# Side-chain replacements in a minibinder for PilZ

The target is the pilus assembly protein PilZ from Sphingomonadaceae.

Target sequence: MAFASEQQQADARRHGRHRIMLAATFFSVHGEANGVLLDVSQGGAMLSASPPPPVGCRLLLERQNLEIPGIVRWVEGNRFGVQFEEPLSEPIVMALVSKGSQHNAN

Starting minibinder sequence: SEKAEELKELTESFVALVNKSYAGKYGWDSDFVREMKSINDSWVAKIDAGELGKVIRELKDLINKLADLIGKDKYNEHMAKAEALAQ

Computed backbone of the complex, before any changes:
């Protein structure tokens, strides 16, 4: 999956949505699974995983020591949408989409 | 009921946390995950049967037993939620 262009990322941030391609882990009653975080807003995220968790699954999304509870609202192929139990603050969204260092932007 | 749904949400959140904490300390273990899933399924069945008080007591007991695994902040959070549902 190709990364979004810098212009597309800036446009998504202006509309409160951050388009990305970052590794993430999630935990549920089904255990631990790995996925790719594709889209994040204050209200939710889109991820891909193989297999995806089922609709209605409550999970903990983990990335960069952040732990965010949410509920799977839809599944389409290997992609799934998570609604966060509580909307995230903007600083938390920015931390979640961080690549670990601002100097490593390529 | 609203309390029954909240209790199911709490048990699911707790089991997810336990799976995360266990994997972080000991690595992934399919037998452990299967056992935790079985516990949650049993609680859901009891909730559906109206045995909310019993599930709350069992949940609190397990939170206490796993306090060292999940840590102080998560222990306090989940115990407080379980106690609120007992009101």

Every structure and every effect on binding described here is a computed prediction, not a measurement.

## Round 1: N19S

The binder's N19, in helix 1, hydrogen bonds to the backbone of target S28 and rests against target G31. What happens when it shortens to serine?

The variant is predicted to bind more weakly, so the starting design stays. It cannot be placed reliably on the target, but a plausible reading is that serine, although polar, is too short to reach the same backbone partner.

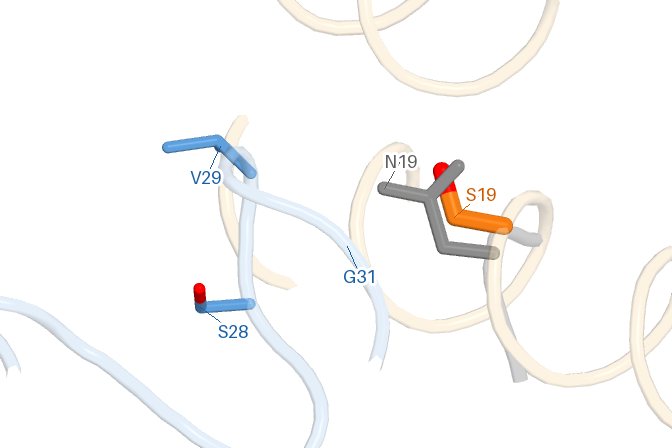
N19S laid onto the earlier design's pose, with the old side chain gray, the new one orange and target S28, V29 and G31 blue. Dashes in these pictures mark polar contacts in a single prediction; a bond that most other predictions lack is treated as absent in the text.

## Round 2: V33K

In the binder's helix 2, V33 lies against target G31. How does a long, charged lysine fare here?

V33K is expected to reduce affinity and is dropped. Its bound position is uncertain. Because glycine has no side chain, valine sits close to the target's backbone, where lysine may find little room and no partner for its charge.

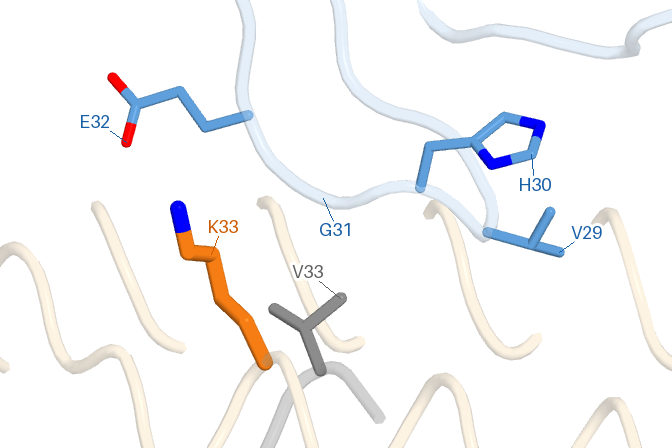
V33K with target V29, H30, G31 and E32.

## Round 3: N40I

Further along helix 2, the binder's polar N40 touches the nonpolar target V29. Does it matter if isoleucine takes its place?

Predicted binding is about the same, and N40 stays. Isoleucine also contacts V29, which suggests that a nonpolar side chain alone is not enough to improve this spot.

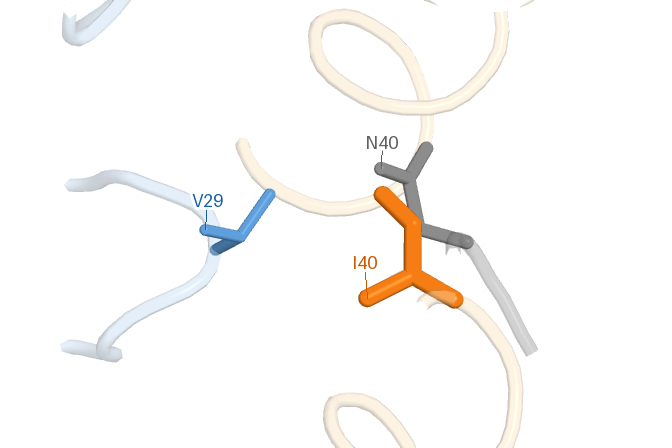
N40I with target V29.

## Round 4: K37L

The binder's K37, also in helix 2, leans on target V29 too. What follows from trading it for leucine?

The result is a poorer predicted binder and is set aside. With no dependable model of this complex, contacts cannot explain the loss. Perhaps lysine's slender, flexible chain fits beside V29 in a way that branched leucine cannot.

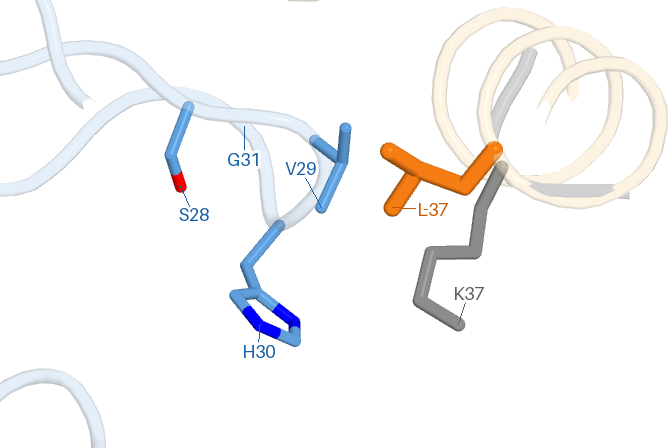
K37L laid onto the earlier design's pose, with target S28, V29, H30 and G31.

## Round 5: K25R

K25, in the binder's helix 1, makes no lasting contact with the target. Does arginine, another positive residue, change anything?

Expected affinity holds level, and the replacement is not kept. R25 finds no steady partner either. Elsewhere, binder E12 loses its close packing with target R58, apparently at little cost.

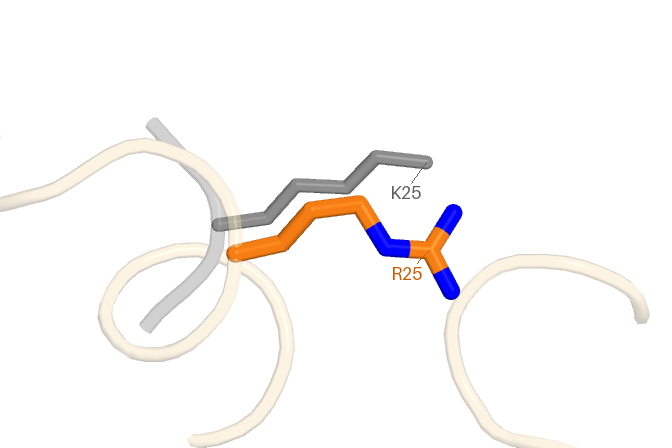
K25R, with no target residue close enough to draw.

## Round 6: V15L

The binder's V15 meets target V29 from helix 1. Leucine is just as nonpolar and one carbon larger, so how does it compare?

V15L is expected to be a weaker binder, and valine remains. No trustworthy arrangement of the complex emerges. The space beside V29 may be snug enough that shape matters as much as hydrophobicity.

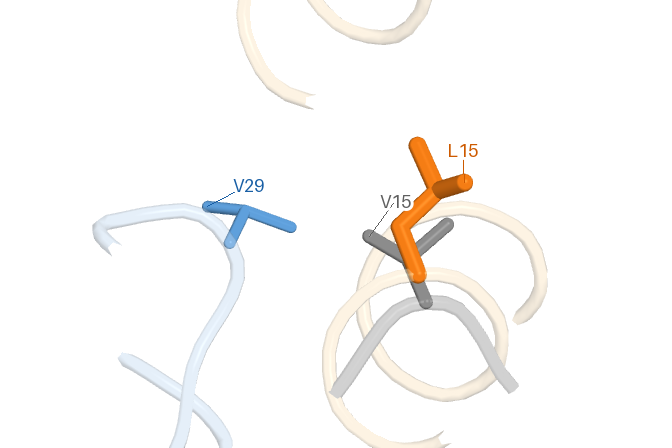
V15L with target V29.

## Round 7: E9W

In helix 1, binder E9 lies against target R58 and forms a salt bridge with it. What does a bulky, uncharged tryptophan do instead?

Predicted affinity is essentially unchanged, so E9 stays. W9 gives up the salt bridge, keeps touching R58 and reaches target E85. The added contact may offset the loss, or the salt bridge may be worth little.

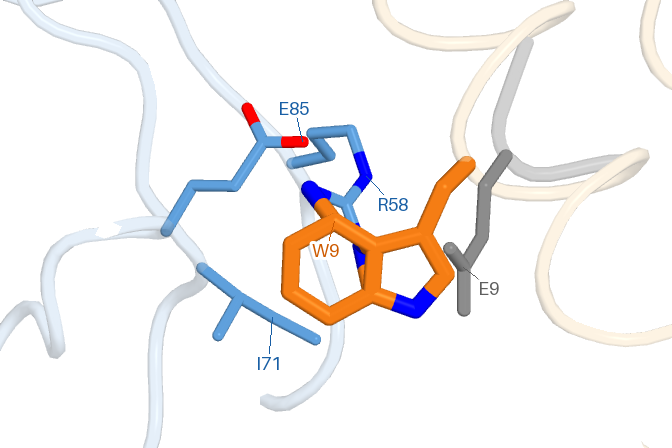
E9W with target R58, I71 and E85.

## Round 8: N40S

Binder N40 still sits against target V29. What if it shrinks to serine?

The variant is predicted to bind about as tightly as before and is not adopted. S40 only grazes V29, which suggests that asparagine's contact contributes little.

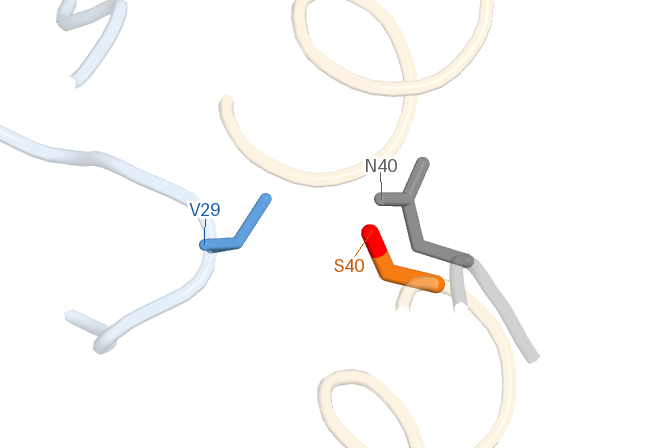
N40S with target V29.

## Round 9: N19R

Binder N19 touches target G31 and hydrogen bonds to the backbone of target S28. How does arginine, a much longer hydrogen bond donor, perform there?

N19R makes a poorer predicted binder and is discarded. Its placement is unresolved. With both a shorter and a longer side chain falling behind, the site probably depends on asparagine's particular reach and geometry.

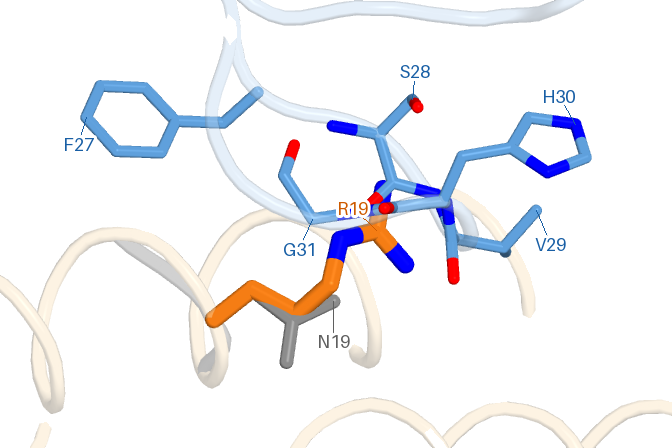
N19R laid onto the earlier design's pose, with target F27, S28, V29, H30 and G31.

## Round 10: K60M

The binder's K60, in helix 3, has no regular partner on the target. What comes of replacing it with uncharged methionine?

The replacement is expected to leave affinity much as it is, and the starting design remains the best design so far. M60 also stays clear of the target, which likely explains the indifference.

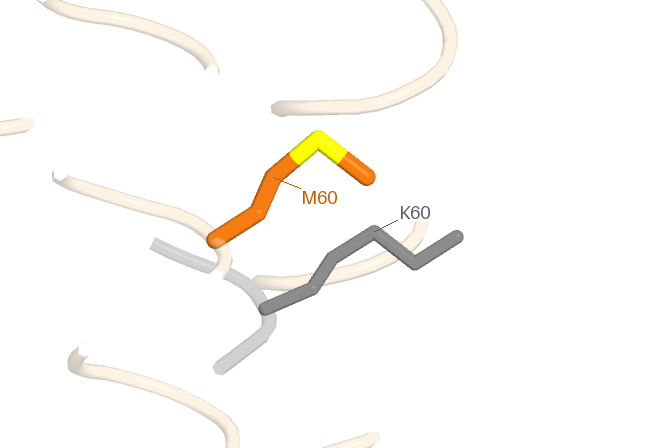
K60M, with no target residue close enough to draw.

## Round 11: N40Y

Binder N40, next to target V29, now becomes tyrosine. What difference does an aromatic ring make?

This variant is predicted to bind far more tightly and becomes the best design so far. Y40 still contacts V29. Elsewhere, binder K20 gains contact with target L60, and binder E12 exchanges its salt bridge with target R58 for a hydrogen bond to that residue's backbone. The broad ring may cover V29 better than asparagine, isoleucine or serine, and it may also change how helix 1 settles.

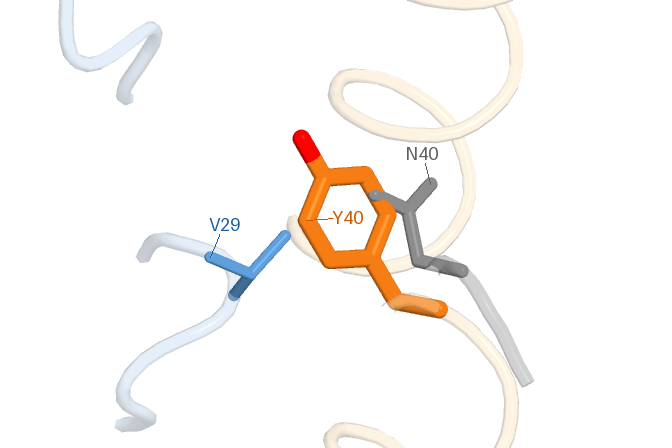
N40Y with target V29.

## Round 12: K74L

From helix 4, binder K74 forms a salt bridge with target E67. With Y40 in place, what is the effect of leucine here?

K74L is expected to reduce affinity, so lysine is retained. L74 has no steady contact with the target. Being shorter and neutral, it cannot pair with E67, and that lost attraction is the likely cost.

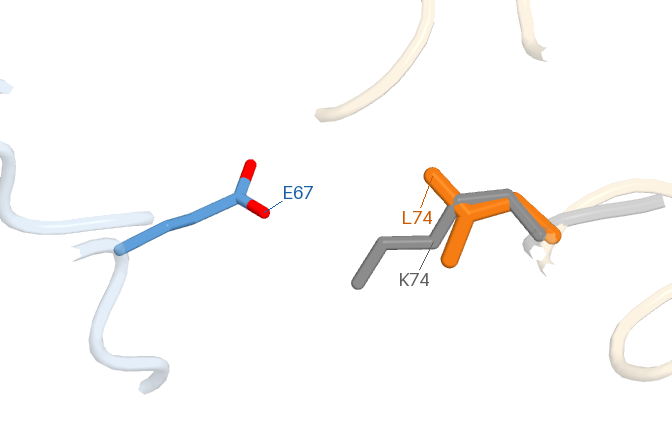
K74L with target E67.

## Round 13: E9A

Binder E9 still touches target R58 and pairs with its charge. What happens when it is trimmed to alanine?

The variant is expected to be a stronger binder, and E9A joins N40Y in the best design so far. A9 stays against R58 without a salt bridge. Since tryptophan also removes that bridge without penalty, it seems dispensable. The contacts do not explain the gain, though alanine's preference for helices may help.

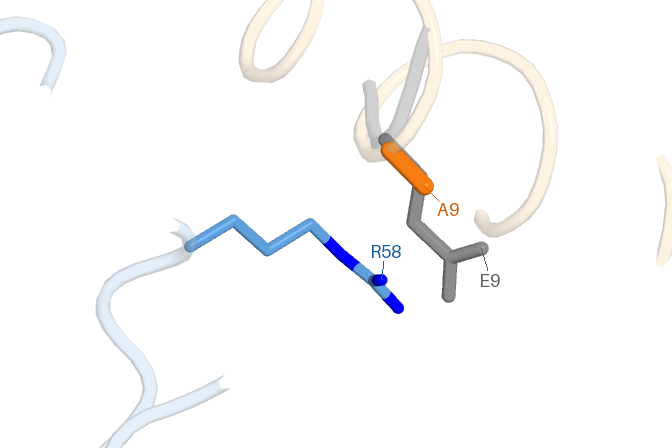
E9A with target R58.

## Round 14: N19S

In the design carrying A9 and Y40, binder N19 keeps its hydrogen bond to the target's S28 backbone and its contact with G31. How does serine fare in this setting?

It is predicted to bind far more weakly, and N19 stays. S19 makes only glancing contact with target F27, S28, G31 and E32, and the hydrogen bond is gone. That bond appears to be an anchor that gains elsewhere do not replace.

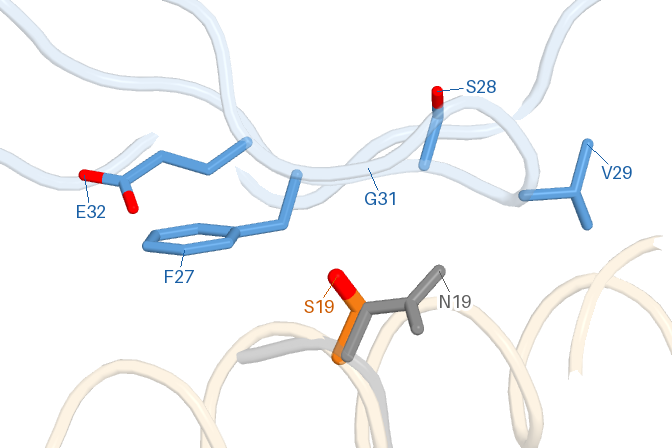
N19S with target F27, S28, V29, G31 and E32.

## Round 15: E12L

The binder's E12, in helix 1, lies against target V29 and R58 and hydrogen bonds to the R58 backbone. What does nonpolar leucine make of these surroundings?

E12L is a much poorer predicted binder and is dropped. The model leaves its docking in doubt. Leucine might suit V29, but its side chain cannot hydrogen bond or attract R58, which probably matters more.

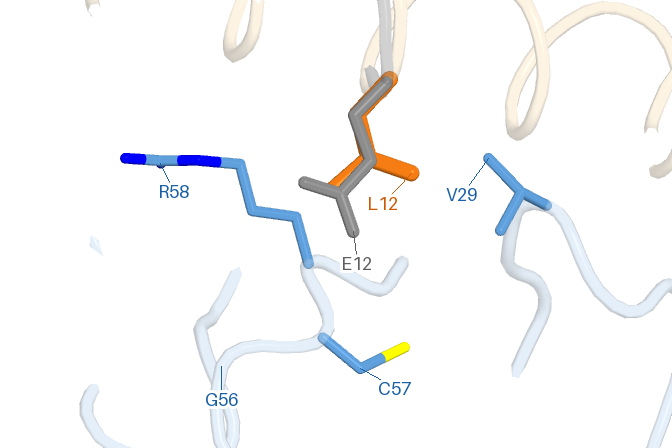
E12L laid onto the earlier design's pose, with target V29, G56, C57 and R58.

## Round 16: Y40L

Binder Y40 rests on target V29. What happens if leucine stands in for the ring?

The replacement is expected to reduce affinity sharply, so tyrosine stays. No reliable bound structure is obtained. Taken with isoleucine's lack of effect, this suggests that tyrosine's size, flat ring or hydroxyl supplies something that aliphatic residues lack.

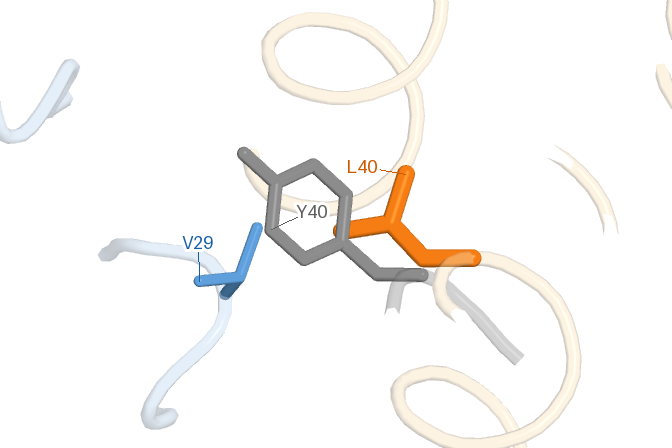
Y40L with target V29.

## Round 17: W28R

W28, in a binder loop, only brushes target E32 in the best design so far. How does arginine compare?

W28R is expected to enhance affinity and is carried forward. R28 lies against E32 and forms a salt bridge with it. A flexible, positive side chain probably suits this acidic residue better than a neutral ring does.

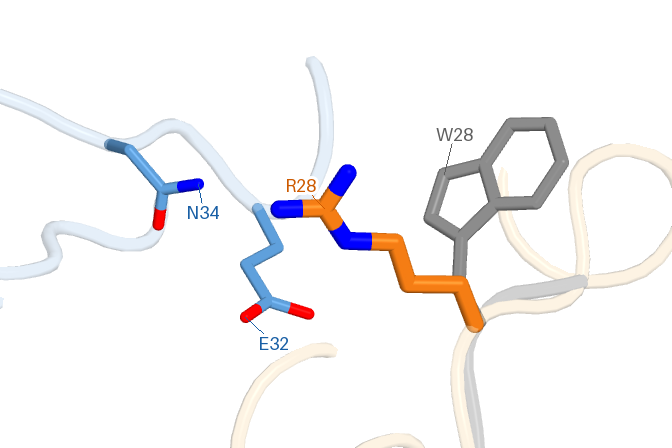
W28R with target E32 and N34.

## The resulting design and the target's preferences

The best design overall carries E9A, W28R and N40Y, and it is predicted to bind far more tightly than the start, through a confidently modelled interface.

Final sequence: SEKAEELKALTESFVALVNKSYAGKYGRDSDFVREMKSIYDSWVAKIDAGELGKVIRELKDLINKLADLIGKDKYNEHMAKAEALAQ

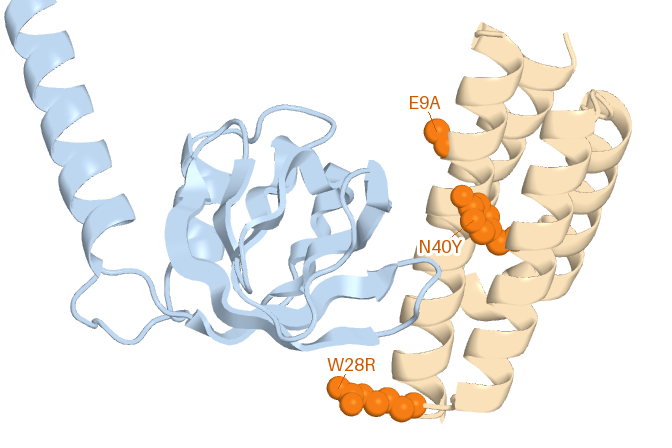
The whole final complex, with the target pale blue, the binder pale orange and the side chains that differ from the start as orange spheres.

The predictions favor a binder that fits closely around the target's loop from V29 to G31. Binder V15, K37 and Y40 surround V29, while V33 meets G31. Compact valines are preferred at binder positions 15 and 33, lysine over leucine at 37, and tyrosine over everything else tried at 40.

They also favor hydrogen bonds to the target's backbone, from binder N19 to S28 and from binder E12 to R58, along with positive side chains opposite its acidic residues: binder R28 with E32, and binder K74 with E67. Binder K20 also pairs with E67 and joins A16 and L17 against target L60, though these positions are untested. At binder position 9, small alanine is preferred to glutamate despite the nearby positive charge.

The predictions argue against shortening or lengthening binder N19, putting lysine at 33, or using leucine as an all-purpose contact at 12, 15, 37, 40 or 74. Replacements away from the interface, at binder positions 25 and 60, bring no predicted gain.